A lysine on one of the target's β-strands is the most distinctive residue of this site, surrounded by a loop, a helix and a strand of the starting binder. The target is a DRBM domain-containing protein from Exidia glandulosa HHB12029, possibly a single domain of it, and the binder is a 92-residue minibinder.

Target sequence: MATLTTSGTDNVGCVQRLNNYYQDKRIDVTKIKYVVTSNANDSAHTATLTLENYNPVKTYTGNGASKRAAREEAAKKALTALGVSTTST

Starting binder: GSPPLPFVFKIKPIEEKQLMIVSEIFGIKPKEEKEIFLKAYREFVKNGISVTVDVERGGKELSVKFDAKKKEIEFLTNDEKAMKRAVEKYNQ

In silico complex, binder last:
């Protein structure tokens, strides 16, 4: 078991939760694709998350001060759309 | 913080058609990804703006750095086979 060492509340990010959702549904996790565009000084990032198992594909965007933060926002939107964001984190 | 990508390939700016052929070998094939990638390249070529595009699918990673100061395009990846095919295709 991979564990995050936290107390009181599991602090699993939305990128991992989306991956877990795909694994639980037995959907190919390689259908989850992130593209991140970053400016020259690495201070502004836009992540585009594409769920390629849908036709048409589902696309979500996130912005952040880091690549991780941008991906997390995009993943959060995807989880919300899939109805899974109500679980505790 | 991810680990450095081990395989590096640097080129000068080229025609969009040739760039897309090379980038498709790295897996930039779906329309949505192509559109994002081409938009970044056009900003780089037309406006002199440096842009980095990172693509992740499973365990395969690609980083493409459009460097306006050096006038270079840098492909970085952990996919050795894709890199080898891309270099071979570029040299044809």
């Amino acid at each position: 078991m991979a564990t995050l060492t936290t107390s009181g509340t599991d602090n699993v990010g939305c990128v991992q939760r989306l991956n877990n959702y795909y694994q639980d549904k037995r959907i190919d996790v390689t259908k989850i694709k992130y593209v991140v565009t970053s400016n020259a000084n690495d201070s502004a990032h836009t992540a585009t998350l594409t769920l390629e198992n849908y036709n048409p594909v589902k696309t979500y965007t996130g912005n952040g001060a880091s690549k991780r933060a941008a991906r997390e926002e995009a993943a959060k939107k995807a989880l919300t759309a899939l109805g899974v964001s109500t679980t505790s984190t | 913080g991810s680990p450095p990508l081990p395989f590096v390939f640097k080129i000068k700016p080229i025609e969009e058609k040739q760039l897309m052929i090379v980038s498709e070998i790295f897996g930039i094939k779906p329309k949505e990804e192509k559109e994002i990638f081409l938009k970044a390249y056009r900003e780089f070529v037309k406006n002199g703006i440096s842009v980095t595009v990172d693509v992740e699918r499973g365990g395969k990673e690609l980083s493409v750095k459009f460097d306006a100061k050096k006038k270079e395009i840098e492909f970085l990846t952990n996919d050795e086979k894709a890199m080898k095919r891309a270099v071979e295709k570029y040299n044809q």

All structures and binding outcomes here are computational predictions, not measured results.

The binder's second strand pairs with the target's, backbone to backbone: binder Thr52 with Ser38, Asp54 with Val36, and Glu56 with Tyr34. The lysine, target Lys33, meets binder Gly27, Glu33, Val55 and Arg57. Each candidate changes one binder residue in the baseline, the best design so far, and only an improvement is carried forward.

## Candidate 1: Asp54Asn

The model suggests that Asp54Asn leaves affinity about where it was. Asparagine keeps the backbone hydrogen bond to target Val36 but loses aspartate's packing and salt bridge with target Lys67. Binder Ile36 also loses contact with target Val35. The charge therefore seems dispensable when size and polarity are preserved. The baseline stays.

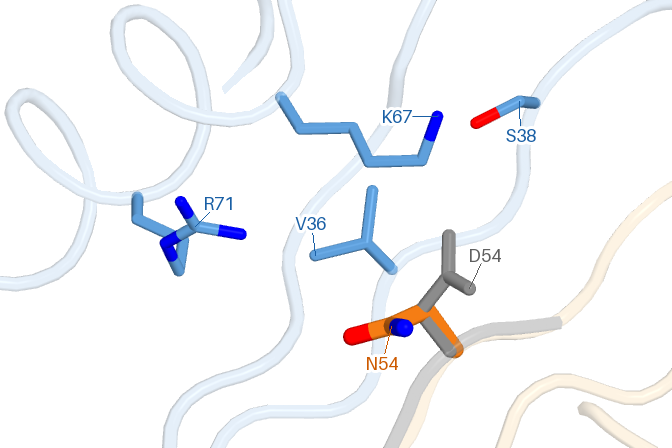
Asp54Asn with target Val36, Ser38, Lys67 and Arg71, showing the old side chain in gray, the new one in orange and target residues in blue. Dashes in these pictures mark polar contacts in a single prediction; a bond that most other predictions lack is treated as absent in the text.

## Candidate 2: Glu33Lys

There is reason to expect that Glu33Lys makes binding much weaker. This position, in the binder's second helix, packs against target Lys33 and Val35 either way. Glutamate pairs with Lys33 while lying near the like charge of target Glu52, and lysine reverses both relationships. Complementing Lys33 apparently matters more.

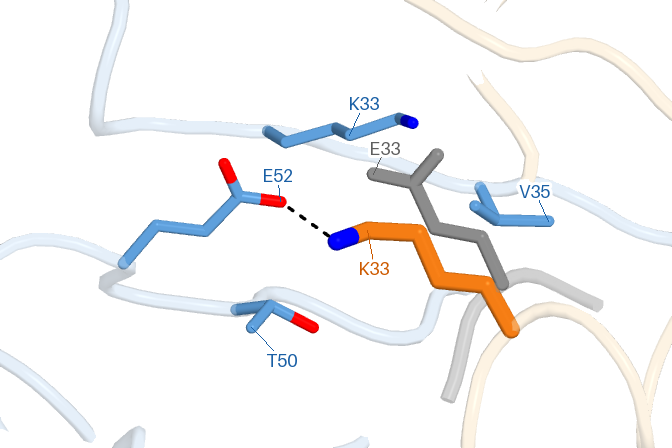
Glu33Lys with target Lys33, Val35, Thr50 and Glu52.

## Candidate 3: Asp54Ile

Binding after Asp54Ile is predicted to be far weaker. The model cannot place this binder reliably, so there are no new contacts to interpret. A bulky, branched hydrocarbon may be a poor neighbor for target Lys67.

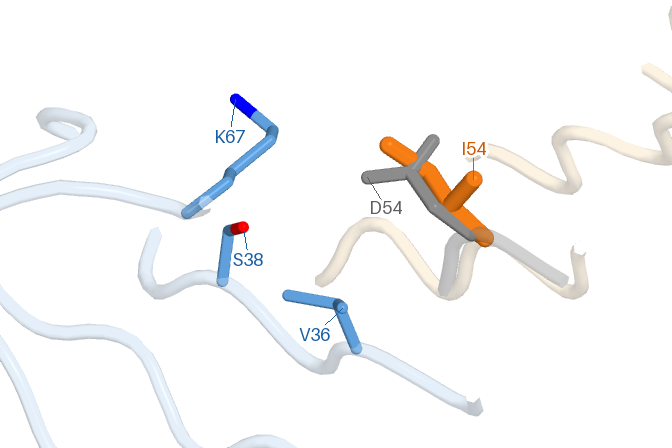
Asp54Ile with target Val36, Ser38 and Lys67.

## Candidate 4: Asp54His

With Asp54His, the modelled binder may well hold the target less avidly. Histidine retains the backbone bond to target Val36 and packs against Lys67, without the salt bridge. Binder Glu56 gains one with target Arg71. Since asparagine is tolerated, the ring's bulk is a likelier cause than the missing charge.

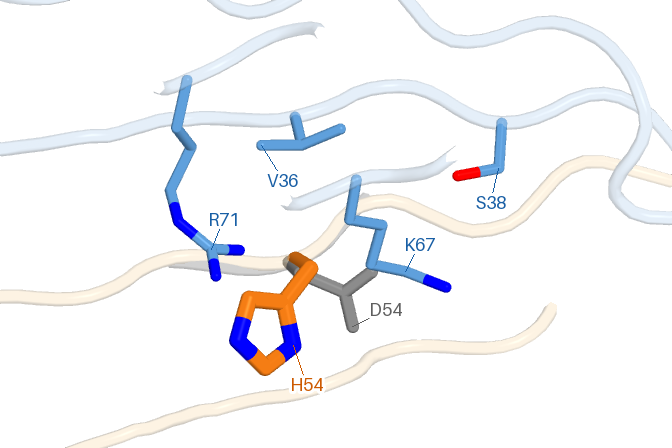
Asp54His with target Val36, Ser38, Lys67 and Arg71.

## Candidate 5: Asp54Phe

If Asp54Phe goes ahead, the baseline is expected to remain the better binder. Phenylalanine preserves the strand pairing and packs against both Val36 and Lys67 of the target, but cannot form the salt bridge. Added nonpolar contact does not seem to pay here.

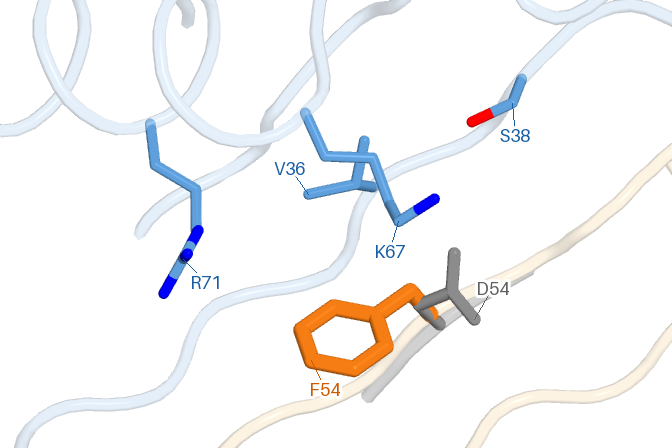
Asp54Phe with target Val36, Ser38, Lys67 and Arg71.

## Candidate 6: Asp54Pro

The model suggests that Asp54Pro leaves affinity far lower, and it finds no dependable arrangement for the complex. Proline lacks an amide hydrogen and constrains the backbone, so it probably disrupts the pairing with target Val36.

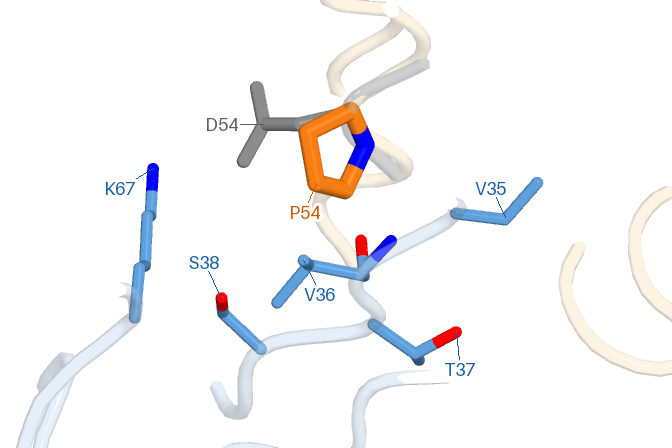
Asp54Pro, laid onto the earlier design's pose, with target Val35, Val36, Thr37, Ser38 and Lys67.

## Candidate 7: Asp54Val

There is reason to expect that Asp54Val weakens binding. The backbone bond to target Val36 and the packing against Lys67 survive, while the salt bridge goes. Valine is compact and suits strands, so the result hints that this position also needs polarity.

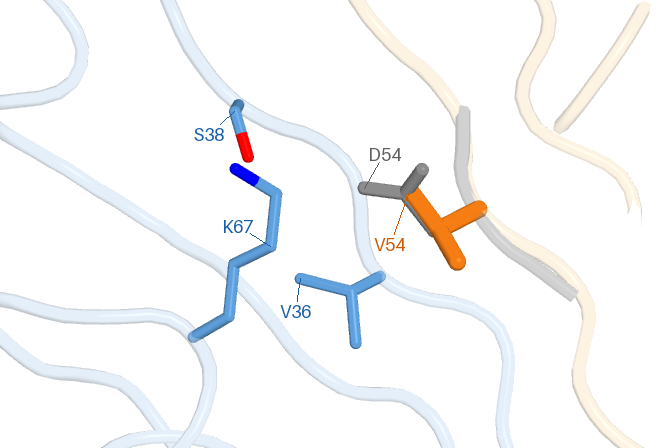
Asp54Val with target Val36, Ser38 and Lys67.

## Candidate 8: Ser50Tyr

Binding after Ser50Tyr is computed to be weaker. In this binder loop, tyrosine rests against target Ala40 as serine does, finding no further partner for its ring. Binder Glu56 gains a salt bridge to target Arg71. The contacts offer no clear explanation for the decline.

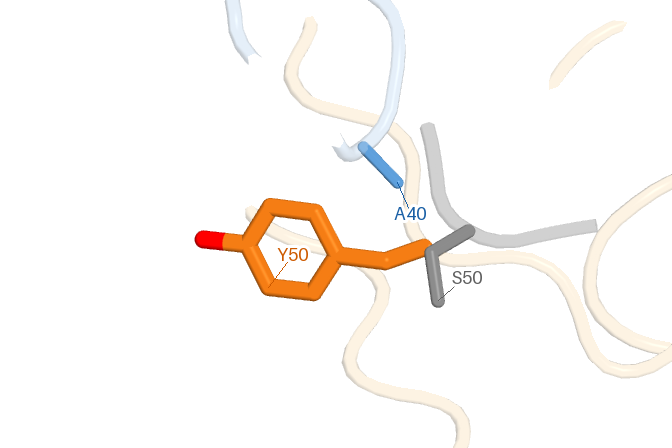
Ser50Tyr with target Ala40.

## Candidate 9: Val53Ala

With Val53Ala, the binder is predicted to grip less avidly. Valine, in the pairing strand, grazes target Val35, Val36 and Thr37, whereas alanine reaches only the last two. Binder Ile36 loses target Val35, although binder Glu32 gains contact with target Thr59. Valine may support the packing around it.

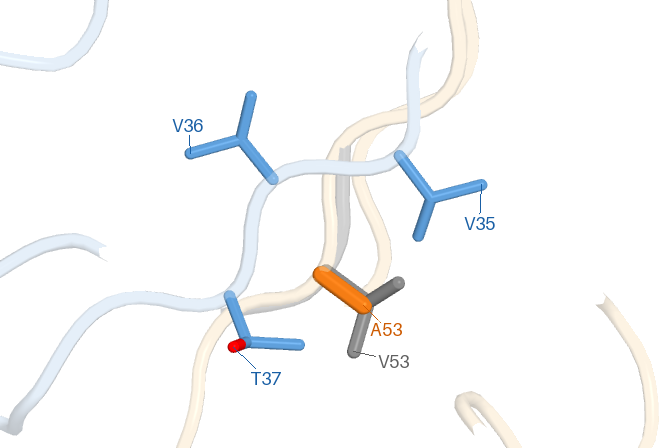
Val53Ala with target Val35, Val36 and Thr37.

## Candidate 10: Ile36Phe

If Ile36Phe is adopted, the model expects the baseline to bind better. From the binder's second helix, isoleucine packs against target Val35 and Thr48. Phenylalanine keeps only Thr48, while binder Glu33 gains a hydrogen bond to target Thr50. The ring may be too large to settle against the sheet.

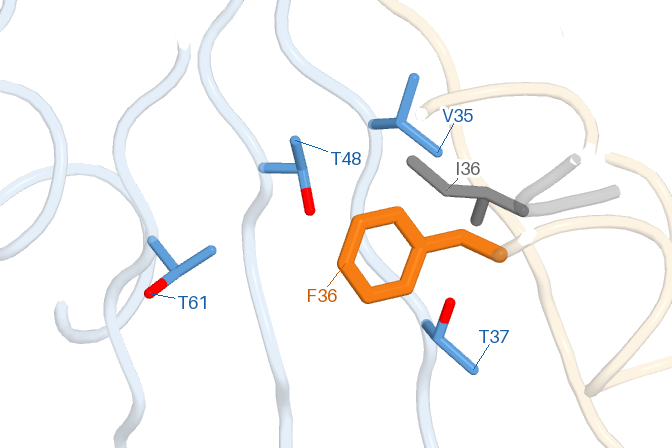
Ile36Phe with target Val35, Thr37, Thr48 and Thr61.

## Candidate 11: Ser50Arg

The model suggests that Ser50Arg lowers affinity. Arginine replaces serine's packing against target Ala40 with a hydrogen bond to that residue's backbone, and binder Ile36 loses target Val35. Taken with tyrosine, this suggests that large side chains suit the loop poorly.

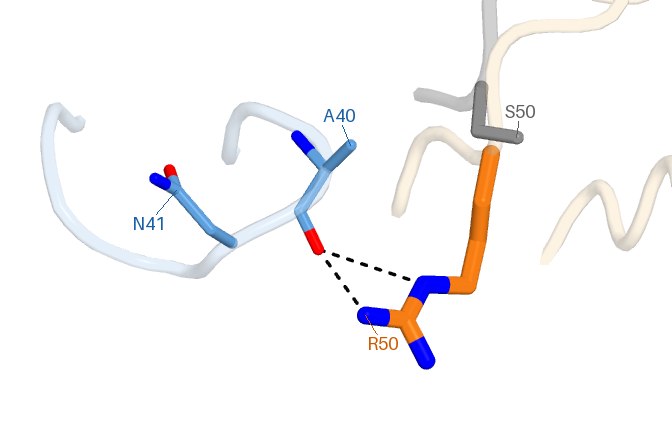
Ser50Arg with target Ala40 and Asn41.

## Candidate 12: Asp54Glu

There is reason to expect that Asp54Glu makes binding weaker. Glutamate reproduces aspartate's backbone bond to target Val36 and its packing and salt bridge with Lys67, so the contacts do not explain the loss. Its extra methylene may add flexibility that is costly to restrain.

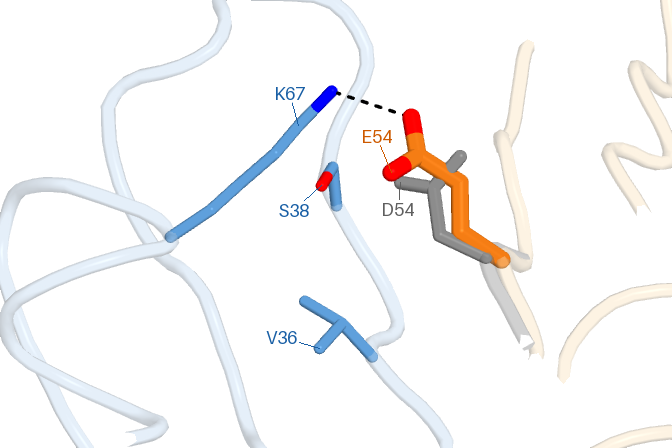
Asp54Glu with target Val36, Ser38 and Lys67.

## Candidate 13: Val53Gln

Binding after Val53Gln is predicted to be weaker. Glutamine exchanges valine's light contacts for a hydrogen bond to target Thr37. Meanwhile, binder Ile36 and Ser50 lose their packing against target Val35 and Ala40, respectively. The bond seems not to repay that disturbance, and the starting design is still the baseline.

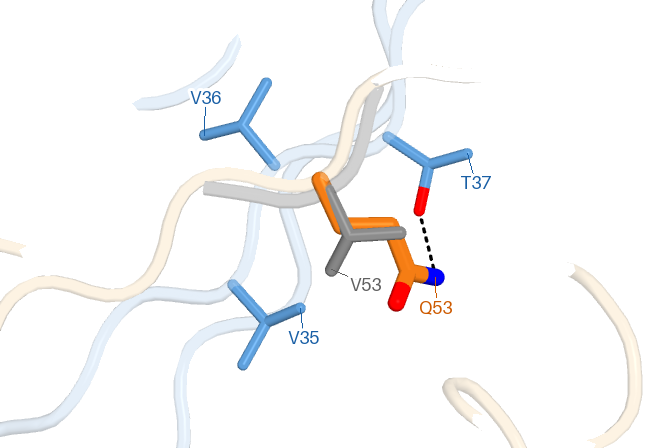
Val53Gln with target Val35, Val36 and Thr37.

## Candidate 14: Glu56Leu

With Glu56Leu, the modelled binder may well hold the target more avidly. In the baseline, glutamate contributes only its backbone bond to target Tyr34. Leucine keeps that bond and packs against both Tyr34 and target Arg71. An aromatic ring and an arginine's hydrocarbon stem offer nonpolar surface, which plausibly explains the gain. The change enters the baseline.

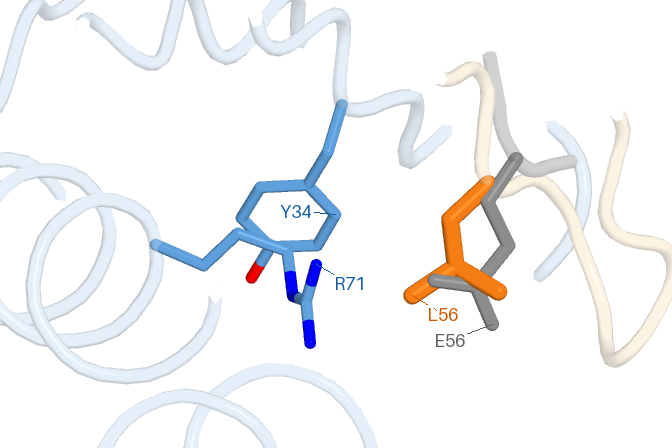
Glu56Leu with target Tyr34 and Arg71.

## Candidate 15: Pro30Val

If Pro30Val goes ahead, the baseline is predicted to be outperformed. Proline, in the loop before the binder's second helix, only brushes target Lys33 and Glu52. Valine packs against target Thr50, which also gains a hydrogen bond from binder Glu33. That bond also appears with the unfavorable Ile36Phe, so it is no guarantee of improvement, and the new packing or freer backbone may contribute. Val30 is carried forward alongside Leu56.

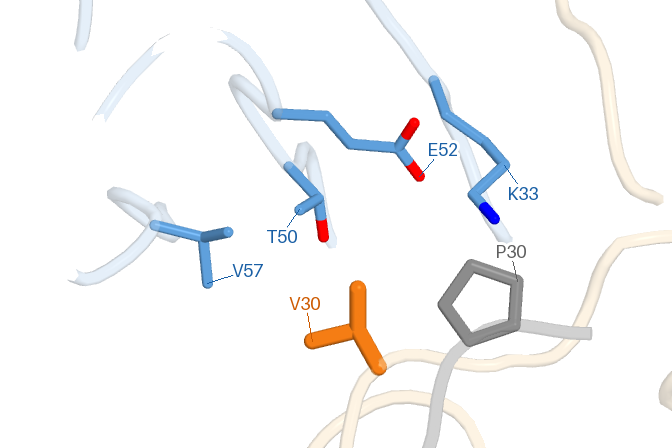
Pro30Val with target Lys33, Thr50, Glu52 and Val57.

## Candidate 16: Ile36Val

The model suggests that Ile36Val raises affinity. Isoleucine packs against target Thr48 in the current baseline, while the shorter valine lies only lightly against target Val35, Thr37 and Thr48. Binder Leu56 regains contact with target Arg71, which had lapsed in that baseline. Less bulk may let the binder seat better, consistent with phenylalanine's poorer showing. The change is kept.

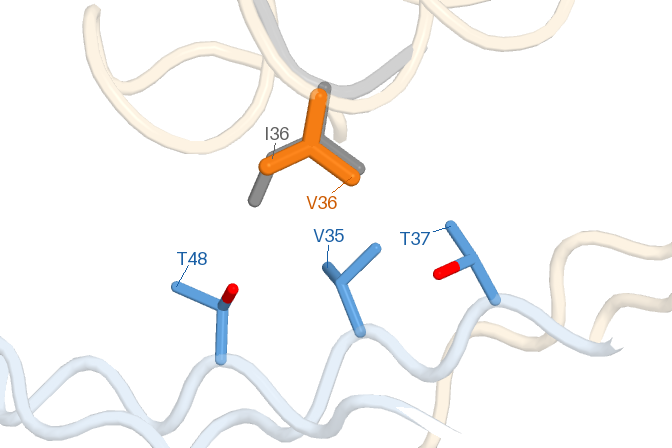
Ile36Val with target Val35, Thr37 and Thr48.

## What the target wants

The best design carries Pro30Val + Ile36Val + Glu56Leu. It is predicted to bind far better than the starting design, through a confidently modelled interface.

Final binder: GSPPLPFVFKIKPIEEKQLMIVSEIFGIKVKEEKEVFLKAYREFVKNGISVTVDVLRGGKELSVKFDAKKKEIEFLTNDEKAMKRAVEKYNQ

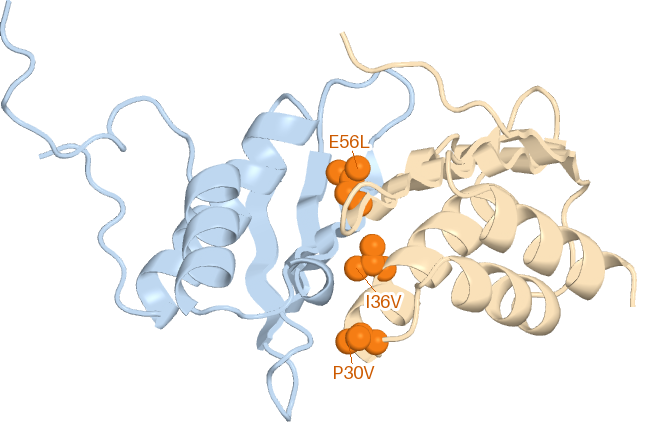
The final complex, with the target in pale blue, the binder in pale orange and the side chains that differ from the start as orange spheres.

The predictions favor an intact strand pairing from binder positions 52, 54 and 56 to target Ser38, Val36 and Tyr34. Position 54 does best with a short, polar side chain, aspartate or asparagine. Binder position 33 favors glutamate opposite target Lys33. Binder Gly27, Val55 and Arg57 also surround that lysine, with Arg57 pairing with target Glu52, though none of the three is varied here.

Elsewhere, the predictions favor modest aliphatic side chains on the binder: leucine at 56 against target Arg71, valine at 30 against target Thr50, valine at 53 against target Thr37, and valine at 36, where light contact appears sufficient.

They disfavor lysine at binder position 33; proline, longer or nonpolar side chains at 54; large residues at 36 or 50; and alanine or glutamine at 53. On this surface, fit appears to matter more than an added hydrogen bond or salt bridge.